# Substitutions in a minibinder against an NADPH-dependent FMN reductase-like domain-containing protein

The binder covers two target helices and their neighbouring loops, a surface that mixes hydrophobic side chains, acidic groups and exposed backbone.

Target, an NADPH-dependent FMN reductase-like domain-containing protein: MTTIFINASPNKEGMTSKWGAKVLEGIDYERIDLVDFHIAQLGQVKVNDDFDAVMDRLAKANYVVIGTPIYWWDISGLLKTFIDRWTELFQIGLDSENAPLHQLPVLWIVQGAAPEEAIPGIERMLENISKRFMMDSQGILYQKKQISEANRQLKQMLVDKNK

Starting binder, 63 residues with two helices: NPRREKNSALWRAVQAIKREQQELAQELEEHGDEMSEEEREEIRERIEELEELMEERREKAKQ

The two are predicted to dock like this:
């Protein structure tokens, strides 16, 4: 079982990934940069799509940190496209209790310079998504001052889990 | 987490079955005209068997 950081910024060396690295300081983790994967929009999937490969990793994870920049008052298109593909989990006949996201702890990082106008809408959307898939939401981190406490809480949770 | 492990195994099983179905369907589409009717029917029967297997796996997961 592994801890995963999904970076949904098109800039692999930007502030979103820097916040993710700080949240995960002192923790072994696997990093996934969505920009490096070919994940088509829902309805446009071809045989050589990478969605299943990313989901395989999430299915084996004991914790996921998902980081996105704020683009136009919302999450990145990379992240939205990936999340839209979660519809396929229900289309293949799983429900939220049997899906690979069930009970997966998730911490959302939403990084932007002036987040105040964007955060209420993003927060509502991400909490609704987490609830619908019965994920174990660890909250939404959008202020730099929240990083240290998030790192401490994550370390404690991983010590309490033996997976 | 035993529940997550069960769900991970179900995901892997369902995804593997779905991939085999997709490969068979693609074979029919791309090479069906080069096959006998018996060969095409064998592929269609296999696709149906895989659908039934997937349903069995999903049903067992509810128990």
């Amino acid at each position: 079982m592994t801890t995963i950081f999904i970076n949904a910024s098109p800039n692999k060396e930007g502030m979103t990934s820097k916040w993710g690295a700080k949240v995960l300081e002192g923790i072994d983790y696997e990093r996934i940069d969505l920009v490096d994967f070919h994940i088509a929009q829902l309805g446009q999937v071809k045989v050589n799509d990478d969605f299943d490969a990313v989901m395989d990793r999430l299915a084996k994870a004991n914790y996921v940190v998902i980081g996105t920049p704020i683009y136009w008052w919302d999450i990145s298109g990379l992240l939205k496209t990936f999340i839209d593909r979660w519809t396929e989990l229900f289309q293949i006949g799983l429900d939220s209790e049997n899906a690979p996201l069930h009970q997966l702890p998730v911490l959302w990082i939403v990084q932007g310079a002036a987040p105040e106008e964007a955060i209420p809408g993003i927060e509502r959307m991400l909490e609704n998504i987490s609830k619908r898939f019965m994920m174990d939401s660890q909250g939404i981190l959008y202020q730099k001052k929240q990083i240290s406490e998030a790192n401490r809480q994550l370390k404690q949770m991983l010590v309490d889990k033996n997976k | 987490n035993p529940r997550r492990e069960k769900n991970s195994a179900l995901w892997r099983a369902v995804q593997a079955i779905k991939r085999e179905q997709q490969e068979l369907a693609q074979e029919l589409e791309e090479h069906g005209d080069e096959m006998s009717e018996e060969e095409r029917e064998e592929i269609r029967e296999r696709i149906e068997e895989l659908e039934e297997l997937m349903e069995e796996r999903r049903e067992k997961a509810k128990q």

All structures and binding outcomes here are computed, not measured. Each variant modifies the baseline, the best design so far, and only improvements are carried forward. Substitutions are always in the binder.

## Arginine 4 to tryptophan, asparagine 7 to tyrosine, leucine 10 to lysine

Binder Arg4 hydrogen-bonds to the target backbone at Leu58, Ala59, Ala61, Pro100 and His102. Asn7 bonds to the backbone of target Glu97 and Ala99, and Leu10 touches target Leu94 and Asn98.

Introduced together, these substitutions are a predicted setback for binding. The binder shifts, with Trp4 against target Ala59 and Lys60. New bonds from Tyr7 and Lys10 apparently cannot replace the arginine's network.

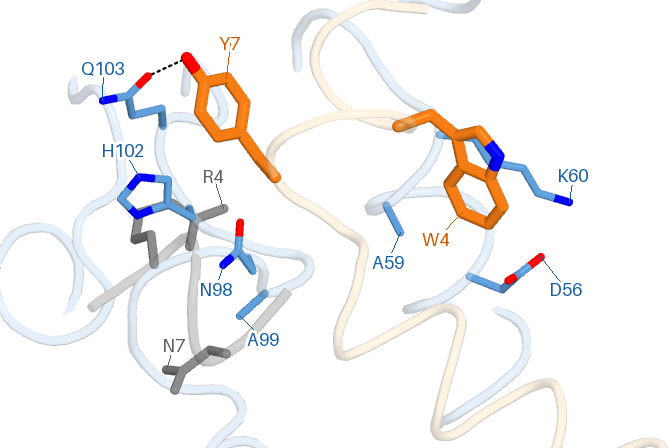
Arginine 4 to tryptophan and asparagine 7 to tyrosine near target Ala59 and Gln103, with the old binder overlaid on the new pose (old side chains gray, new orange, target blue). In every panel, a dashed line is a polar contact in that particular model; a bond that most other predictions lack is treated as absent in the text.

## Arginine 3 to lysine, asparagine 7 to threonine, lysine 18 to arginine

Arg3 and Asn7 both bond to the backbone of target Glu97, while Lys18 grazes target Ile92.

Versus the baseline, this variant is predicted to be about as good a binder. Lys3 keeps its backbone bond, Thr7 makes none, and Arg18 pairs with target Asp52. Gains and losses may cancel.

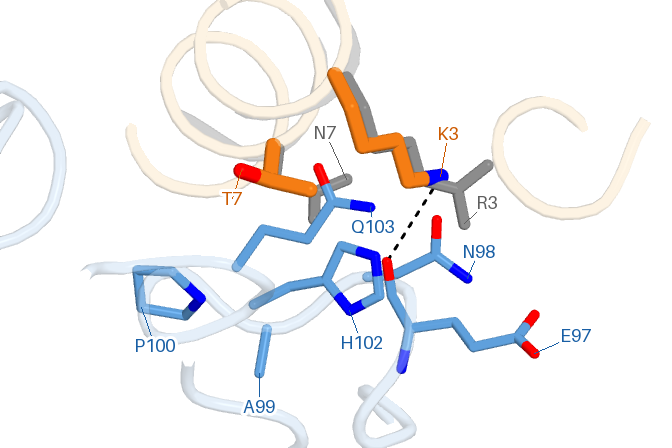
Asparagine 7 to threonine and arginine 3 to lysine near target Glu97, Asn98 and His102.

## Serine 8 to isoleucine, glutamine 15 to histidine, arginine 58 to tyrosine

Ser8 sits against target Ala59, and Gln15 brushes target Asp52 and Asp56. From the second helix, Arg58 bonds to the backbone of target Ile92 and lies over Gly93 and Leu94.

With these substitutions, the modelled binder grips the target far worse. No reliable pose emerges to explain why, though branched isoleucine may crowd target Ala59.

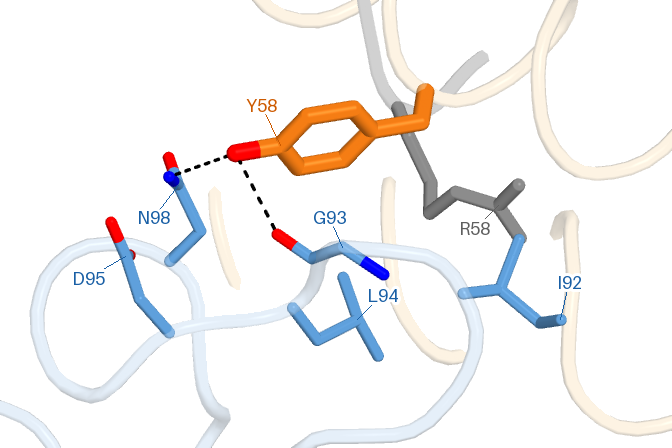
Arginine 58 to tyrosine near target Ile92, Gly93 and Leu94.

## Serine 8 to alanine, arginine 19 to leucine, arginine 58 to leucine

Ser8 touches target Ala59, Arg19 forms a salt bridge with target Asp52, and Arg58 contacts target Ile92 through Leu94.

Predicted binding rises, and this variant becomes the baseline. Ala8 still meets target Ala59, binder Leu58 covers target Gly93 and Leu94, and Leu19 has no lasting contact. Alanine's helix preference and leucine's nonpolar fit may outweigh the lost polar bonds.

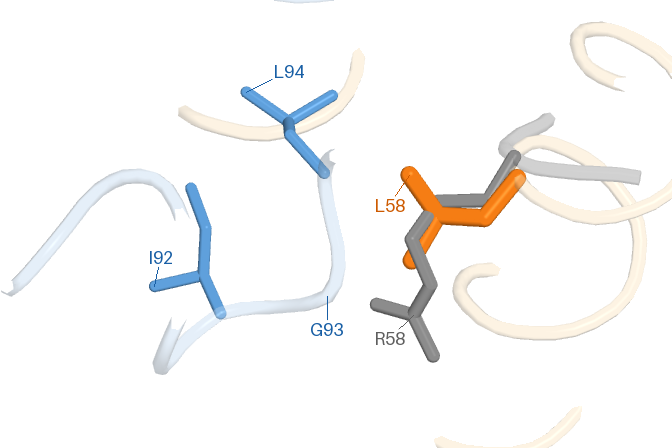
Arginine 58 to leucine near target Ile92, Gly93 and Leu94.

## Arginine 3 to histidine, tryptophan 11 to methionine

Arg3 bonds to the backbone of target Glu97. Trp11 nestles among target Asp52, Met55, Leu89, Ile92, Leu94 and Pro100, and bonds to target Asp56.

Introducing this pair sharply lowers predicted affinity. The binder cannot be placed with confidence, but flexible methionine plausibly fills this pocket less well than a ring with a hydrogen-bond donor.

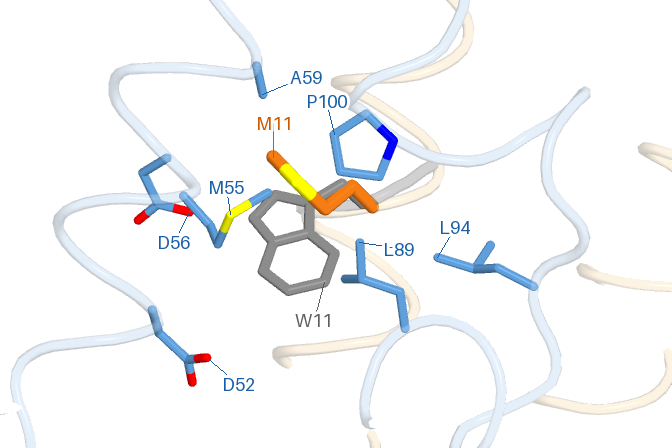
Tryptophan 11 to methionine, overlaid on the earlier pose, near target Met55, Leu89 and Pro100.

## Arginine 3 to glutamine, glutamine 15 to phenylalanine, leucine 58 to arginine

Arg3 bonds to target Glu97, Gln15 skims target Asp52 and Ile92, and binder Leu58 covers target Gly93 and Leu94.

In this model, the substitutions appear to leave the binder worse at binding. Phe15 meets target Asp52 and Arg58 regains its backbone bond, but Gln3 hardly reaches the target and Trp11 loses its bond to target Asp56. Those losses may dominate.

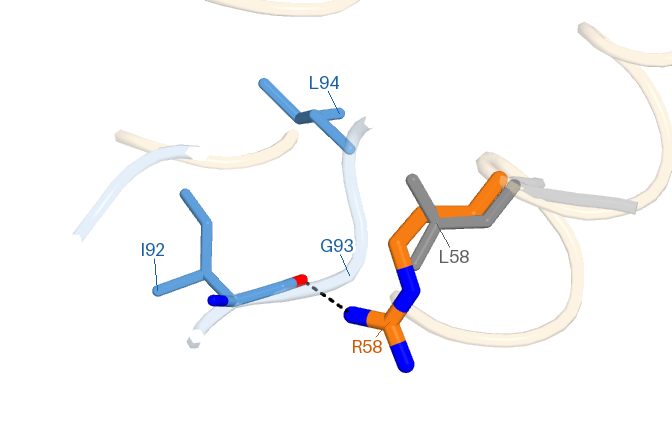
Leucine 58 to arginine near target Ile92, Gly93 and Leu94.

## Asparagine 1 to leucine, arginine 3 to serine, alanine 8 to tryptophan

Asn1 bonds to target Gln103 and Arg3 to target Glu97, while Ala8 rests on target Ala59.

Introduced into this binder, the three are a large predicted setback. The pose is uncertain. Tryptophan probably lacks room at position 8, though losing two hydrogen bonds could also matter.

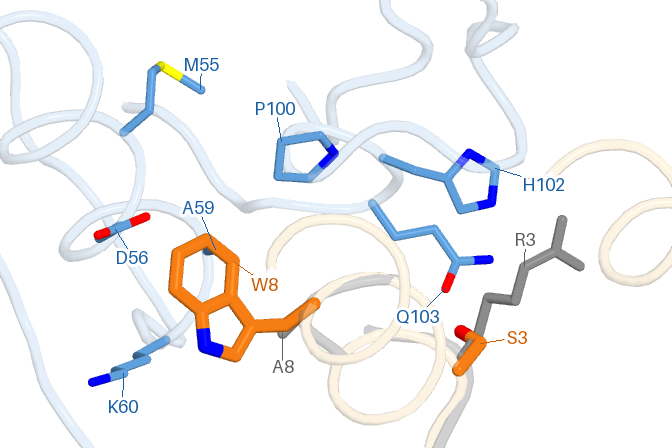
Alanine 8 to tryptophan and arginine 3 to serine, overlaid on the earlier pose, near target Ala59 and His102.

## Glutamine 15 to tryptophan, lysine 18 to phenylalanine, leucine 19 to lysine

Gln15 and Lys18 only brush the target around Ile92, and Leu19 has no regular partner.

Versus the baseline, this variant is the stronger predicted binder and replaces it. Trp15 spans target Phe51, Asp52, Glu88 and Ile92, hydrogen-bonding to that aspartate. Phe18 leans on target Ile92, and Lys19 restores the salt bridge to target Asp52. The rings likely bury surface that was previously underused.

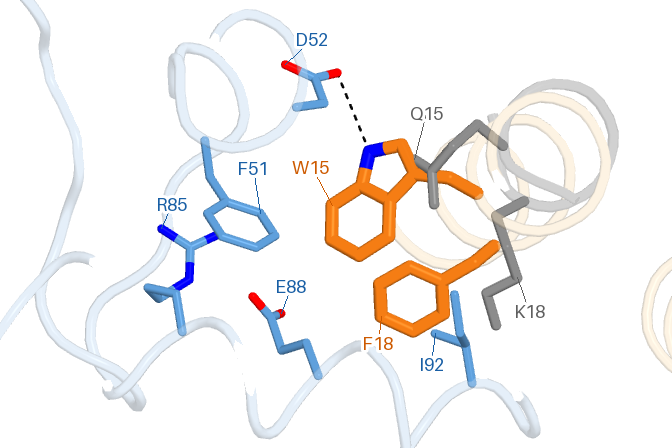
Glutamine 15 to tryptophan and lysine 18 to phenylalanine near target Phe51, Asp52 and Ile92.

## Leucine 10 to glutamate, phenylalanine 18 to serine, glutamine 26 to phenylalanine

Leu10 touches target Leu94 and Asn98, Phe18 covers target Ile92, and Gln26 grazes target Val47.

With these substitutions, the binder is expected to grip worse. Neither Glu10 nor Phe26 holds a contact. Ser18 still touches target Ile92, but less hydrophobic surface is probably buried.

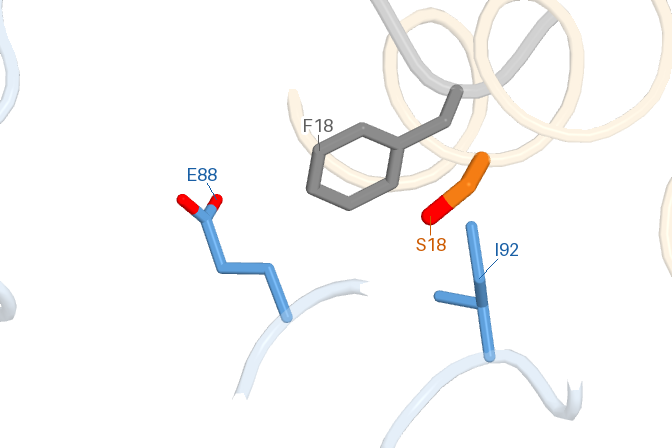
Phenylalanine 18 to serine near target Glu88 and Ile92.

## Arginine 4 to leucine, arginine 12 to lysine, phenylalanine 18 to alanine

Arg4 holds its backbone network, Arg12 pairs with target Asp56 near target Lys60, and Phe18 covers target Ile92.

Computed binding drops steeply, leaving no dependable pose. Leucine's side chain cannot donate hydrogen bonds, making position 4 a likely contributor.

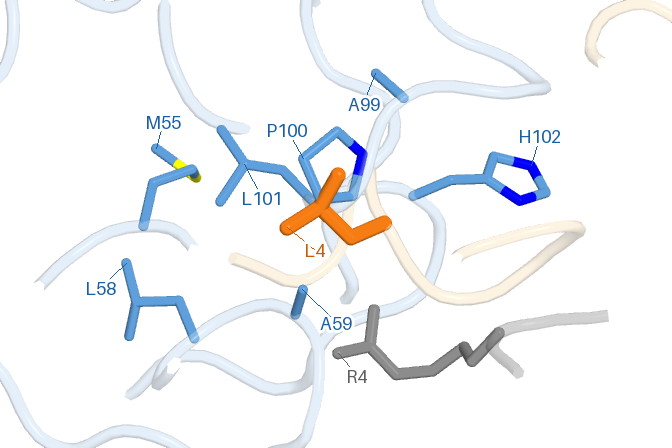
Arginine 4 to leucine, overlaid on the earlier pose, near target Leu58, Ala59 and Pro100.

## Arginine 3 to valine, leucine 58 to tyrosine

Arg3 engages both the backbone and the charge of target Glu97. Binder Leu58 lies over target Gly93 and Leu94.

Introducing the pair lowers predicted affinity. Tyr58 gains a hydrogen bond to target Asp95, but Val3 no longer reaches target Glu97, which may cost more than the tyrosine adds.

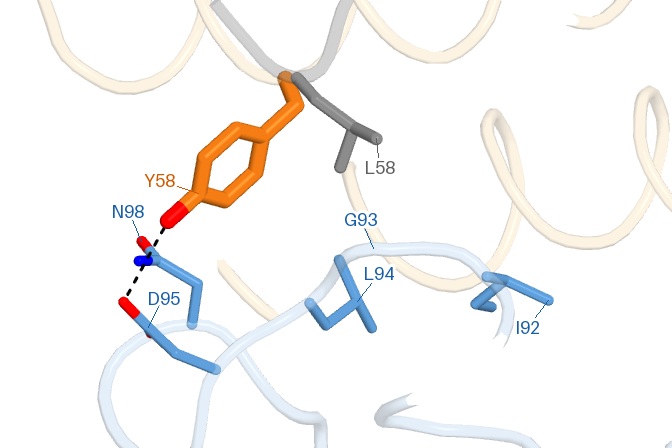
Leucine 58 to tyrosine near target Leu94, Asp95 and Asn98.

## Arginine 4 to isoleucine, leucine 10 to isoleucine, valine 14 to lysine

Arg4 bridges two stretches of target backbone, Leu10 meets target Leu94 and Asn98, and Val14 touches target Ile92.

In this model, the binder appears much worse at binding. Ile4 merely rests against target Lys60 and Asn62, and Ile10 loses target Leu94. A bond from Lys14 to the backbone of target Ile92 seems poor compensation for the missing bridge.

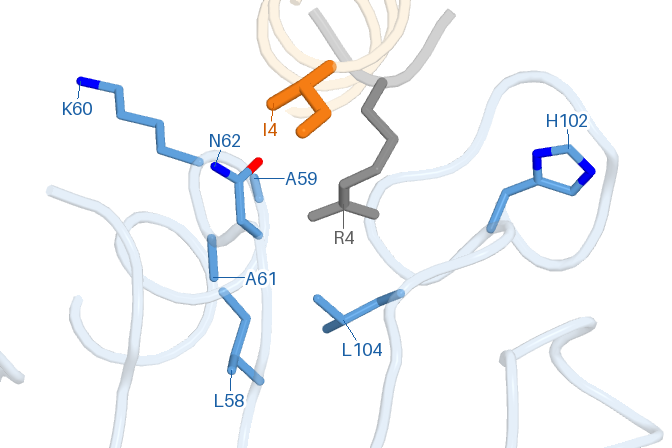
Arginine 4 to isoleucine near target Lys60, Asn62 and His102.

## Arginine 4 to glutamine, tryptophan 15 to tyrosine, phenylalanine 18 to tyrosine

Arg4 makes its backbone bridge, Trp15 bonds to target Asp52, and both rings touch target Ile92.

Together, these substitutions are a major setback for predicted binding. Both tyrosines bond to target Glu88. Gln4 bonds to the backbone of target Ala59 and Ala61 but misses Pro100 and His102, suggesting that a shorter, neutral donor cannot stand in for arginine.

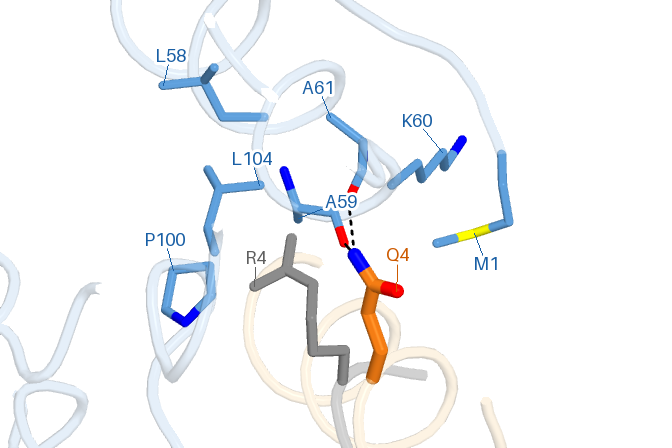
Arginine 4 to glutamine near target Met1, Ala59 and Ala61.

## Alanine 8 to isoleucine, leucine 10 to phenylalanine, phenylalanine 18 to isoleucine

Ala8 faces target Ala59, Leu10 meets target Leu94 and Asn98, and Phe18 covers target Ile92.

Versus the baseline, this variant is predicted to be far weaker, and it has no trustworthy pose. Every variant with a bulky residue 8 has behaved this way, which points to crowding, although none isolates that change.

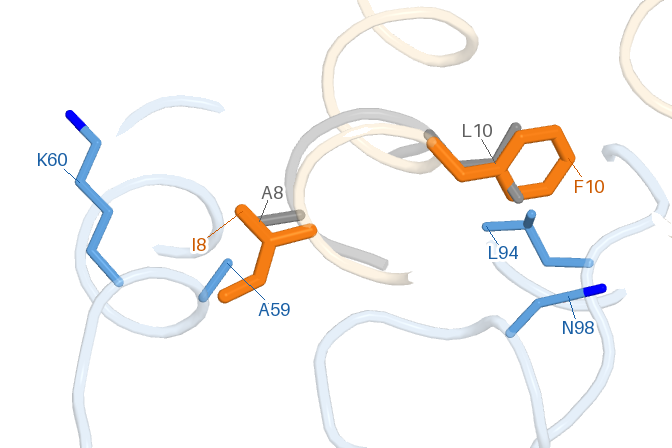
Leucine 10 to phenylalanine and alanine 8 to isoleucine near target Ala59, Leu94 and Asn98.

## Glutamine 22 to arginine, glutamate 55 to lysine

Neither Gln22 nor Glu55 makes a consistent contact with the target.

With this pair, the modelled binder grips better and becomes the baseline. Arg22 touches target Val45 and forms a salt bridge with target Glu88, despite the nearby positive charge of target Arg85. Binder Gln26 gains a bond to the backbone of target Val45. Lys55 finds no partner, so Arg22 is the likelier contributor, though it is not tested alone.

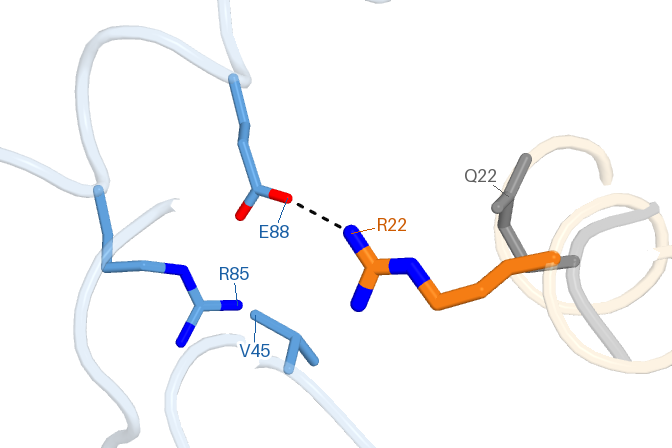
Glutamine 22 to arginine near target Val45, Arg85 and Glu88.

## Arginine 4 to leucine, glutamate 23 to leucine

Arg4 holds the target backbone, while Glu23 just reaches target Val47.

Given these substitutions, predicted binding drops sharply. Leu4 only skims the target around Ala59, and Leu23 has no stable contact. Loss of the arginine's hydrogen bonds is again the likely cause.

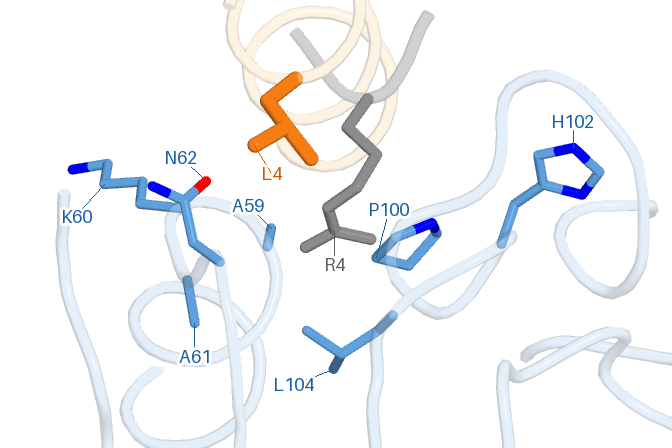
Arginine 4 to leucine near target Ala59, Ala61 and Asn62.

## Tryptophan 11 to tyrosine, glutamine 26 to valine, alanine 61 to serine

Trp11 fills the pocket around target Met55, Gln26 bonds to the backbone of target Val45, and binder Ala61 has no lasting contact.

Introducing these substitutions raises predicted affinity, and all three are kept. Tyr11 contacts target Met55, Leu89, Leu94 and Pro100 and retains the bond to target Asp56. Val26 meets target Val47, while Ser61 stays free. Tyrosine preserves both ring and donor, and valine may add useful hydrophobic contact, but their shares are unresolved.

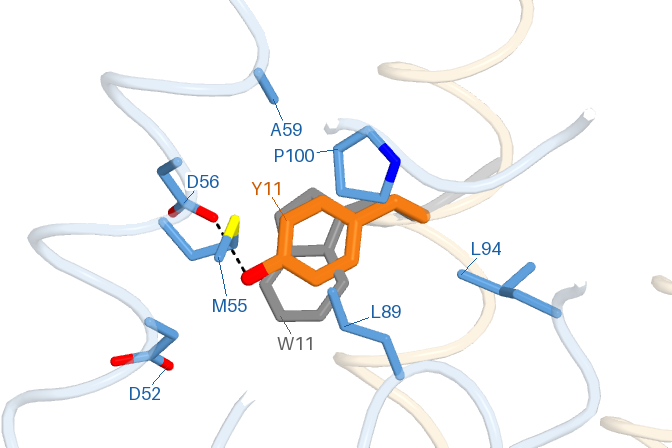
Tryptophan 11 to tyrosine near target Met55, Asp56 and Leu89.

## Tryptophan 15 to histidine, glutamate 23 to leucine, arginine 57 to glutamate

Trp15 spans target Phe51, Asp52, Glu88 and Ile92. Glu23 touches target Val47, and Arg57 has no regular partner.

In this model, the variant appears far worse at binding. Leu23 still meets target Val47 and Glu57 stays free, but His15 keeps only target Asp52, and Tyr11 loses its hydrogen bond. The smaller ring probably covers too little, and added negative charge may suit this acidic surface poorly.

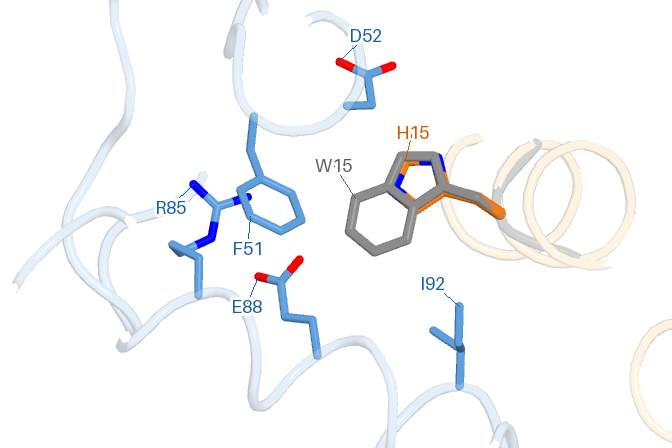
Tryptophan 15 to histidine near target Phe51, Asp52 and Ile92.

## The resulting design and what the target wants

The best design is the variant that introduces Tyr11, Val26 and Ser61. It also carries Ala8, Trp15, Phe18, Lys19, Arg22, Lys55 and Leu58, and is predicted to bind far better than the start, with a confidently modelled interface.

Final sequence: NPRREKNAALYRAVWAIFKEQRELAVELEEHGDEMSEEEREEIRERIEELEELMKERLEKSKQ

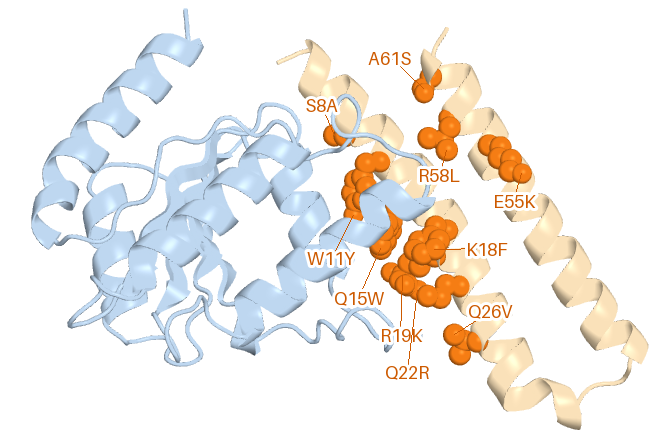
The final complex, with the target pale blue, the binder pale orange and side chains that differ from the start as orange spheres.

The predictions favor an interface carried by the binder's first helix, although individual roles are inferred from grouped substitutions. Near its start, they favor hydrogen-bond donors for exposed target backbone: Arg4 above all, supported by Asn7 and a long basic residue at position 3. Position 8 is best kept small.

In the middle, they favor aromatic donors, with tyrosine or tryptophan at 11 and tryptophan at 15. Nonpolar binder residues at 10, 14, 18 and 58 cover target Ile92 through Leu94. Farther along, Lys19 and Arg22 complement target Asp52 and Glu88, and Val26 meets target Val47.

The predictions argue against replacing Arg4, adding bulk at position 8, removing the ring at 11, shrinking Trp15, or putting charge at 10 or 14.